Side-chain replacements in an antibody Fv designed against a phage tail protein

The target is a phage tail protein, or possibly one domain of it, with the sequence: MSNTYKTISGDMWDSIAFKALGGERYTDRLIKANLQYRETVIFPAGVVLELPAIEPEISAALPPWKEAGNE

The site consists mostly of two loops and their adjoining strands, spanning Lys6 to Met12 and Tyr37 to Val47, together with a helix that carries Phe18 and Lys19.

The starting Fv has the sequences: VH: QVQLQQSGPELVRPGVSVKISCKGSGHGFTESNMHWVRQSHVKSLEWIGVIIPLSGLKNYNQRFKGKATMTVDKSSSTAYLELARLTSEDSAIYYCSRLDVESLAALAYWGQGTTLTVSS VL: DIMLTQSPLSLPVSLGDQASISCRSSQGLLDDYGNTQLEWYLQKPGQSPKLLIYKASNRFSGVPDRFSGSGSGTDFILKISRVEAEDLGVYYCFQSIDSPETFGGGTKLEIK

Modelled complex:
Amino acid sequence: MSNTYKTISGDMWDSIAFKALGGERYTDRLIKANLQYRETVIFPAGVVLELPAIEPEISAALPPWKEAGNE
Amino acid sequence: QVQLQQSGPELVRPGVSVKISCKGSGHGFTESNMHWVRQSHVKSLEWIGVIIPLSGLKNYNQRFKGKATMTVDKSSSTAYLELARLTSEDSAIYYCSRLDVESLAALAYWGQGTTLTVSS
Amino acid sequence: DIMLTQSPLSLPVSLGDQASISCRSSQGLLDDYGNTQLEWYLQKPGQSPKLLIYKASNRFSGVPDRFSGSGSGTDFILKISRVEAEDLGVYYCFQSIDSPETFGGGTKLEIK
């Protein structure tokens, strides 16, 4: 099972990271997994992006206020 | 005022190629996407594809792969559509169109159209 | 490919009438942001298409408020509350949620 995301017209890196990875904080990781597209500002429909594996946040073992140290 | 100026009409024989230009005006040529659409009496409006001027990313309607080639020249703010191995079925009006960056509407601004006639 | 089916194909009206144009999609057009990726265009005789409505219901800049879009899921309506002569032409719906992006077949608004 591939871990991919197909864009819609108007998608941007941060909005894709939010909806596909759970947070805009993952934007850099998403770009790094798809460097061929790094200069794209507004995506057209139908571009297939690789979704990086995101480890469960340490917040499953830590309170949310402790998450900032590992980003 | 986003304005798109397309090259003039083309009358060509079957089997040749043609290259249609679409010159953007106003600033921000690289900030928005450029689409190509054709209009024929048989199929009405058909989306050909989109090119992202800054990144060079292209996405073609599969029906036009091998027929259409989209390119841009950022220095002249001009997009190009090349159509290969023309047949009478390629006769149509070809439009360029741009996404509006604020509304994200995909085909917000249109060129005047370029009429292509392929006569046998 | 997502098919957009418009009805009617031709809509004769008198000036001042209300007009309604339907667009039905073969699948849903709602994105993960809560927006419906459907647009409406008018092509007047001898002209390029012009954007009227984006995201199903938002009027583009400069579009008169007699134009309104509505609908959800797969069924969408464009309404014109009082048809004027400059509203005559062919109306197209368009989807941008999936590639290839596709148009409806058009609805001609004409004087009866």
């Amino acid at each position: 099972m591939s871990n991919t995301y197909k864009t819609i017209s108007g998608d941007m890196w941060d909005s894709i990271a939010f909806k596909a990875l759970g947070g805009e904080r993952y934007t850099d990781r998403l770009i790094k997994a798809n460097l061929q597209y790094r200069e794209t500002v507004i995506f057209p429909a139908g571009v297939v992006l690789e979704l990086p594996a995101i480890e469960p946040e340490i917040s499953a073992a830590l309170p949310p206020w402790k998450e900032a140290g590992n980003e | 005022q986003v304005q798109l100026q397309q090259s003039g009409p083309e009358l060509v024989r079957p089997g040749v190629s043609v290259k249609i230009s679409c010159k953007g005006s106003g600033h921000g040529f690289t900030e928005s996407n450029m689409h190509w659409v054709r209009q024929s009496h048989v199929k009405s409006l058909e989306w050909i594809g989109v090119i992202i001027p800054l990144s060079g990313l292209k996405n073609y309607n599969q029906r036009f792969k091998g027929k259409a080639t989209m390119t841009v020249d950022k220095s002249s703010s001009t997009a190009y559509l090349e159509l290969a191995r023309l047949t009478s079925e390629d006769s149509a009006i070809y439009y360029c169109s741009r996404l509006d960056v604020e509304s994200l509407a995909a085909l917000a601004y249109w060129g005047q159209g370029t009429t292509l006639t392929v006569s046998s | 490919d997502i098919m957009l089916t418009q009805s009617p194909l031709s809509l004769p009206v008198s000036l001042g009438d209300q007009a309604s144009i339907s667009c039905r999609s073969s699948q849903g057009l709602l994105d993960d942001y809560g927006n419906t990726q459907l647009e409406w265009y008018l092509q007047k005789p001898g002209q390029s298409p012009k954007l009227l409505i984006y995201k199903a219901s938002n009027r583009f800049s400069g579009v008169p408020d007699r134009f309104s879009g509505s609908g959800s899921g797969t069924d969408f309506i464009l309404k014109i509350s009082r048809v004027e002569a400059e509203d005559l032409g062919v109306y197209y719906c368009f989807q941008s949620i999936d590639s290839p992006e596709t148009f409806g077949g058009g609805t001609k608004l004409e004087i009866k």

Antibody residues carry the prefix H: or L: for the heavy or light chain and are numbered sequentially along each; unprefixed residues belong to the target. All structures and binding effects here are computed, and none is measured. Each mutant is built on and compared with the reference, the best design up to that point.

The first mutant, L:D32T, replaces a CDR-L1 aspartate that rests against Lys19. Predicted binding is essentially unchanged, and the reference stands. The threonine hydrogen bonds to Lys19 through its backbone, while neighboring L:Tyr33 loses its own bond to that lysine. Small packing gains appear at Asp11 and Glu39. The negative charge at this position seems dispensable.

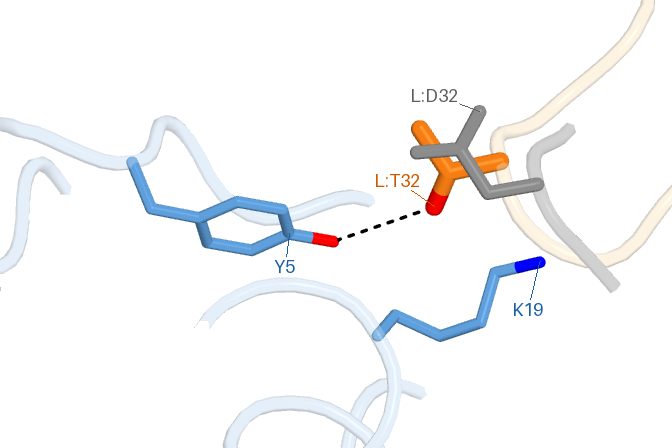
L:D32T near Tyr5 and Lys19, with the old side chain gray, the new one orange and target residues blue. Dashes in these pictures mark polar contacts in a single prediction; a bond that most other predictions lack is treated as absent in the text.

H:L57A + H:L104T alters two leucines: one in CDR-H2 that contacts Tyr37, Pro44 and Val47, and one in CDR-H3 that contacts Gly10, Met12 and Ile42. The variant is predicted to perform worse than the reference and is dropped. It has no reliable modelled placement. Both replacements remove nonpolar surface, a plausible cost, but their shares cannot be separated.

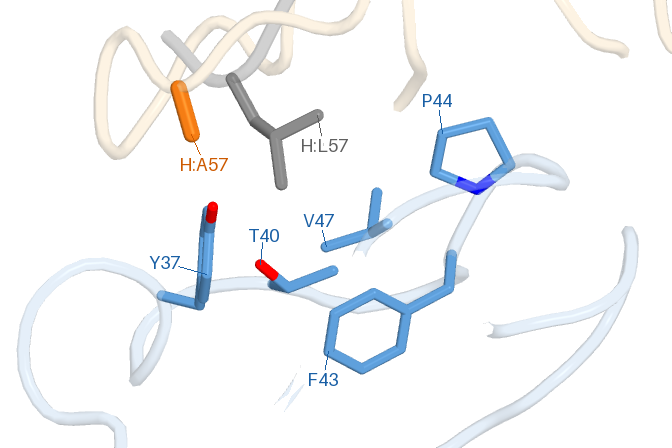
H:L57A beside Tyr37, Pro44 and Val47.

H:L57V + L:S96Y shortens the same CDR-H2 leucine and replaces a CDR-L3 serine whose backbone hydrogen bonds to that of Ser9. The pair produces a loss in computed binding and is not kept. The geometry of the complex is uncertain. A tyrosine may be hard to fit where two backbones meet so closely, although this mutant does not isolate it.

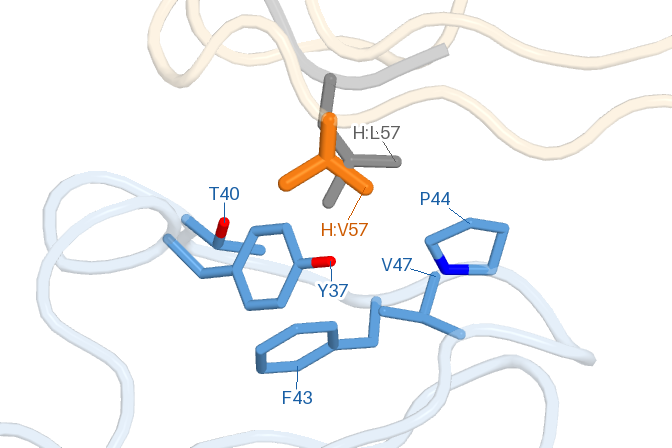
H:L57V beside Tyr37, Pro44 and Val47.

H:I52V removes one methyl group from a CDR-H2 residue lying against Pro44. Predicted binding improves, and this mutant becomes the reference. The valine keeps Pro44 and adds Thr40. H:Leu54 now reaches Glu39 and H:Leu57 reaches Phe43, while H:Leu104 loses Met12. The smaller side chain probably lets CDR-H2 settle closer to the target loop.

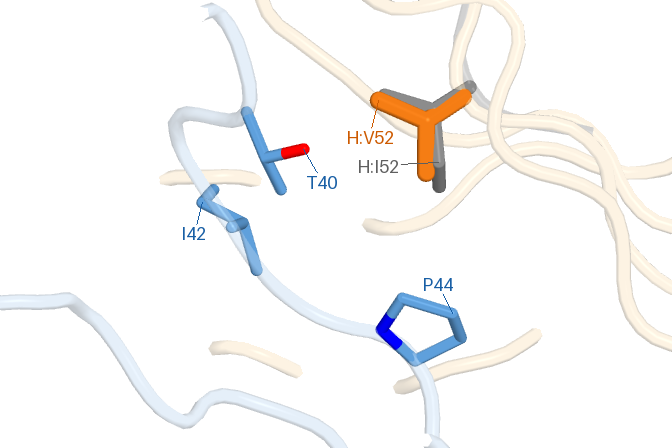
H:I52V with Thr40, Ile42 and Pro44.

L:Y33D replaces a CDR-L1 tyrosine that contacts Ile8 and both packs against and hydrogen bonds to Asp11, Ser15 and Lys19. The variant is computed to perform on par with the reference, which is retained. The aspartate forms a salt bridge with Lys19 but also lies near the like charge of Asp11. That attraction may just offset the repulsion and the lost tyrosine contacts.

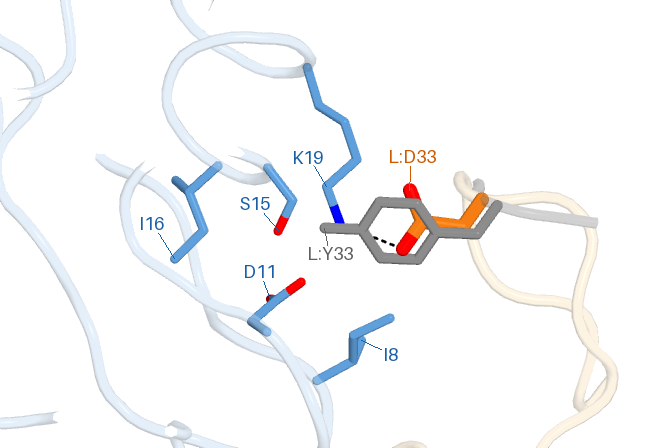
L:Y33D among Ile8, Asp11, Ser15 and Lys19.

L:S99R changes a CDR-L3 serine that only grazes Ala45 and Gly46. It produces a large loss in predicted binding and is discarded. No dependable complex is obtained, so contacts cannot be assigned. The serine may occupy a space too tight for a long side chain, and neither target residue offers a counter-charge.

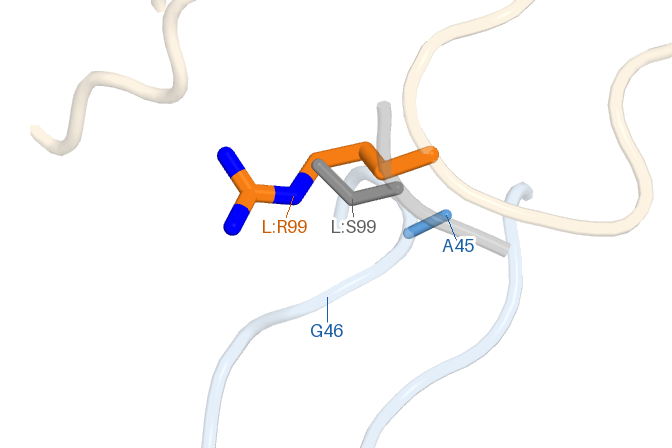
L:S99R next to Ala45 and Gly46.

L:I97Y, in the same loop, replaces an isoleucine that by now makes only slight contact with Ile8 and Ala45. Modelled binding improves, and the replacement is carried forward. The tyrosine packs against Ile8, as does L:Gln37, and L:Tyr33 gains Phe18. CDR-H2 gives up packing contacts with Glu39, Thr40 and Phe43. Fuller burial of the hydrophobic Ile8 by a broad ring likely outweighs these losses.

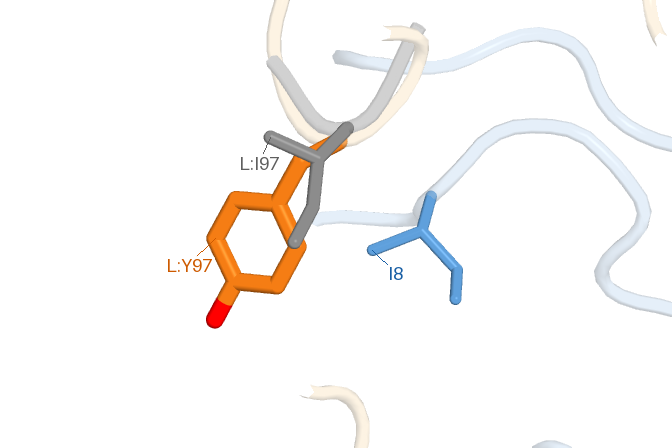
L:I97Y beside Ile8.

H:L57F + L:D98Y replaces the leucine lying on Tyr37 and Pro44 and a CDR-L3 aspartate that forms a salt bridge with Lys6. The variant is predicted to perform far worse than the reference and is rejected. Its position on the target is unresolved. Tyrosine cannot preserve the charge pair, and either ring could crowd the interface, so the cause may lie with one replacement or both.

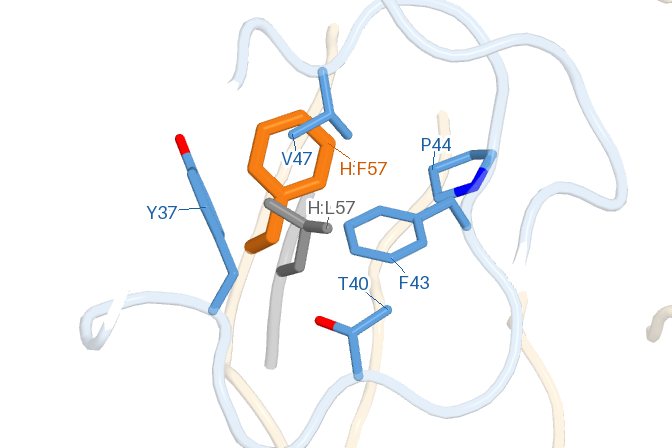
H:L57F beside Tyr37, Pro44 and Val47.

L:S99F puts an aromatic ring in place of the serine at the edge of Ala45 and Gly46. It produces a loss in predicted binding, leaving the reference as it is. The phenylalanine does pack against both residues, so the contacts alone do not explain the result. As with arginine, accommodating the bulk may strain the surrounding fit.

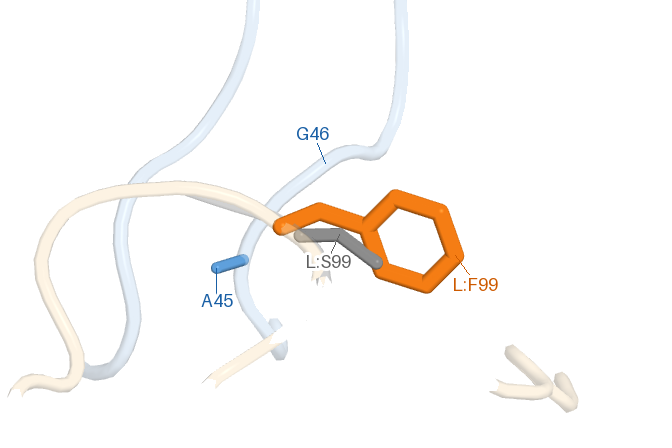
L:S99F next to Ala45 and Gly46.

H:A106T changes a CDR-H3 alanine in marginal contact with Ser9. Computed binding stays about the same, and the alanine is kept. The threonine forms a hydrogen bond to Ser9. Such a bond may do little more than replace those that both partners would otherwise make with water.

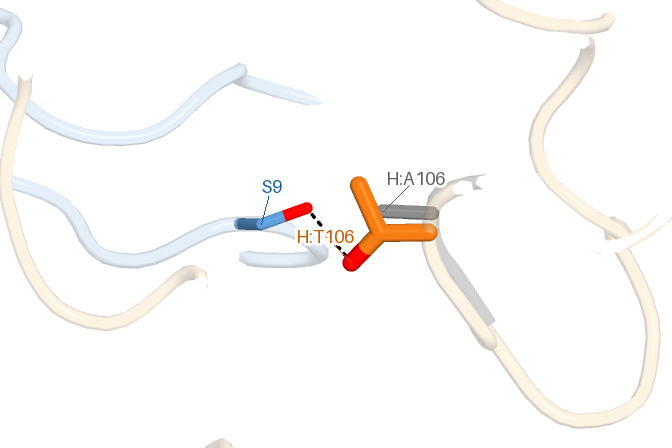
H:A106T near Ser9.

H:L54N + L:S99L replaces a CDR-H2 leucine that brushes Glu39 and Val41, along with the serine near Ala45 and Gly46. The variant is modelled as performing worse than the reference and is set aside. The asparagine hydrogen bonds to the Glu39 backbone, the new leucine contacts Gly46, and H:Ser55 regains packing with Thr40. The result fits the pattern of larger residues faring poorly at L:99, though the asparagine may also contribute.

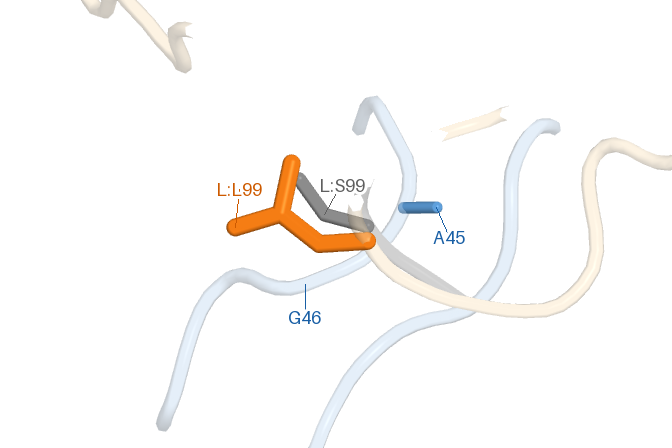
L:S99L next to Ala45 and Gly46.

H:S55N replaces a CDR-H2 serine that lies against Glu39 and hydrogen bonds to Thr40. It produces no net change in predicted binding and is not adopted. The asparagine preserves the Thr40 bond but not the Glu39 packing, suggesting that one small polar side chain serves about as well as another here.

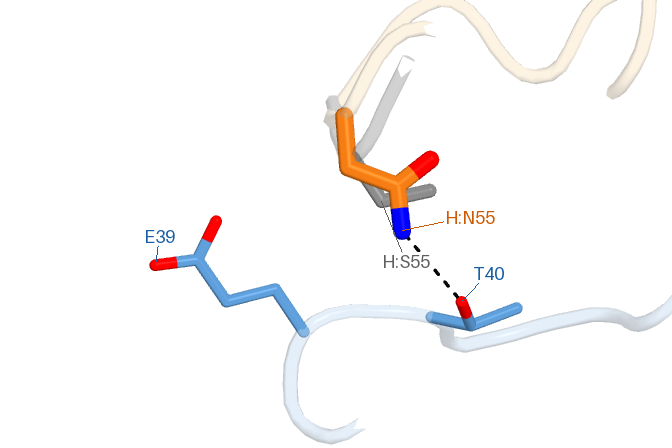
H:S55N with Glu39 and Thr40.

L:Y33I acts on the CDR-L1 tyrosine, which now rests on Ser15, Phe18 and Lys19 without its earlier hydrogen bonds. Predicted binding improves, making this the new reference. The isoleucine retains Phe18 and Lys19, and L:Glu101 gains contact with Ala45. A compact nonpolar group probably suits the phenylalanine ring and the aliphatic stem of the lysine, without the charge conflict that aspartate brought.

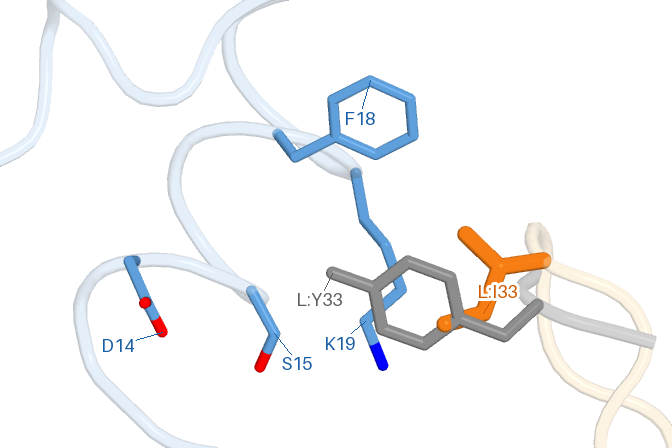
L:Y33I with Ser15, Phe18 and Lys19.

H:P53V changes a CDR-H2 proline that has no persistent contact with the target. The variant is predicted to perform on par with the reference, so the proline stays. The valine likewise makes no lasting contact. Packing is gained between H:Ser55 and Thr40 and between H:Leu104 and Ile42, and lost between L:Glu101 and Ala45, apparently with little net effect.

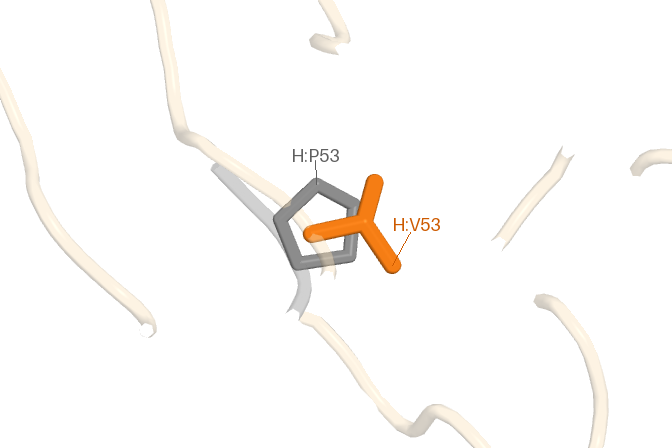
H:P53V, with no target residue close enough to be drawn.

H:N33K replaces the CDR-H1 asparagine that hydrogen bonds to the backbone of Ile42. It produces a large loss in computed binding and is discarded. The mutant cannot be placed on the target with confidence. Lysine probably overshoots a bond suited to a short amide and forces a charge into largely nonpolar surroundings.

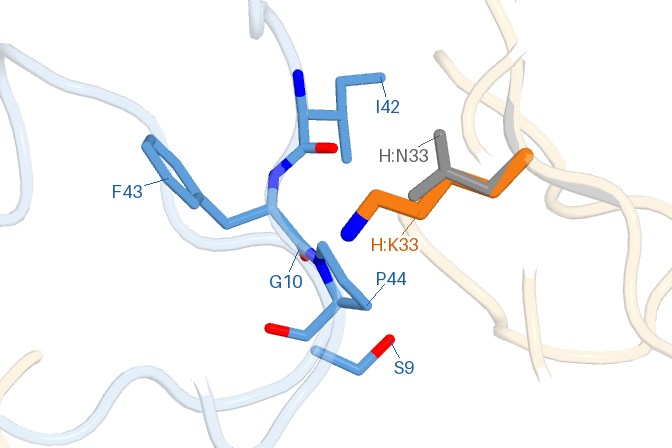
H:N33K laid onto the pose of the earlier design, with Ser9, Gly10, Ile42, Phe43 and Pro44.

H:S55G + L:D32S removes the serine side chain that contacts Glu39 and bonds to Thr40, and replaces the aspartate that now only skims Lys19. Predicted binding improves, and both replacements enter the reference. The glycine makes a backbone hydrogen bond to Glu39, H:Leu57 regains Val47, and L:Ser32 remains in slight contact with Lys19. Glycine may allow a closer approach than serine or asparagine does, but neither replacement is tested alone.

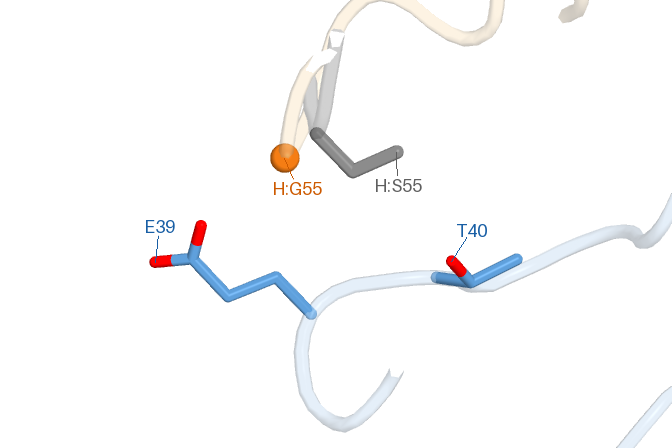
H:S55G with Glu39 and Thr40.

H:L57V, this time alone, shortens the leucine spanning Tyr37, Pro44 and Val47. The variant is computed to perform about as well as the reference, and the leucine is retained. The valine keeps Tyr37 and Pro44, while the Val47 contact and the bond from H:Gly55 to Glu39 disappear, so neither seems essential. This tolerance points to L:S96Y as the likelier cause of the earlier paired loss, although the background differs.

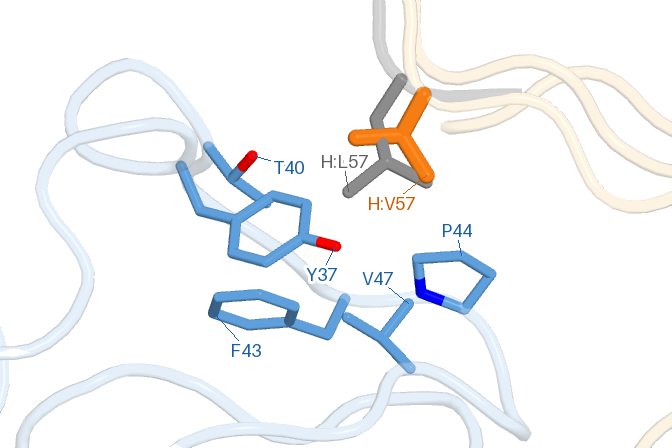
H:L57V beside Tyr37, Pro44 and Val47.

The best design overall carries H:I52V + H:S55G + L:D32S + L:Y33I + L:I97Y. It is predicted to bind far better than the starting Fv, and its interface is modelled with confidence.

Its sequences are: VH: QVQLQQSGPELVRPGVSVKISCKGSGHGFTESNMHWVRQSHVKSLEWIGVIVPLGGLKNYNQRFKGKATMTVDKSSSTAYLELARLTSEDSAIYYCSRLDVESLAALAYWGQGTTLTVSS VL: DIMLTQSPLSLPVSLGDQASISCRSSQGLLDSIGNTQLEWYLQKPGQSPKLLIYKASNRFSGVPDRFSGSGSGTDFILKISRVEAEDLGVYYCFQSYDSPETFGGGTKLEIK

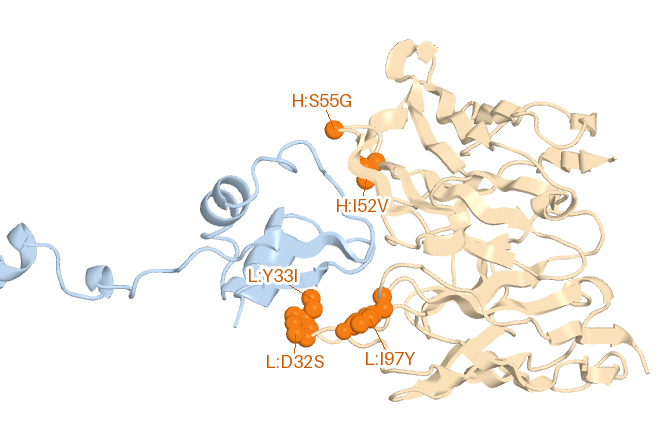
The final complex, with the target pale blue, the binder pale orange and side chains that differ from the start shown as orange spheres.

Against this target, the predictions favor close nonpolar packing on three patches. Pro44 and its neighbors are covered by H:Val50, H:Val52 and a medium-sized aliphatic residue at H:57, with H:Leu99 and H:Val101 on Ile42 and H:Leu104 on Gly10 and Met12. Ile8 is best served by an aromatic ring at L:97, and Phe18 and Lys19 by isoleucine at L:33. Glycine at H:55 is favored together with serine at L:32.

The favored design also holds the target backbone with short polar residues: H:Asn33 at Ile42, H:Asn59 at Ala45, and L:Gln37 and the main chain of L:Ser96 at Ser9. L:Asp98 and L:Asp31 pair with Lys6 and Lys19. Of these positions, only H:33 is tested by itself. The predictions argue against lysine there and against bulk at L:99, and less certainly against tyrosine at L:96 or L:98, phenylalanine at H:57, and trimming H:Leu57 and H:Leu104 together. An added hydrogen bond or salt bridge does not by itself assure a predicted gain.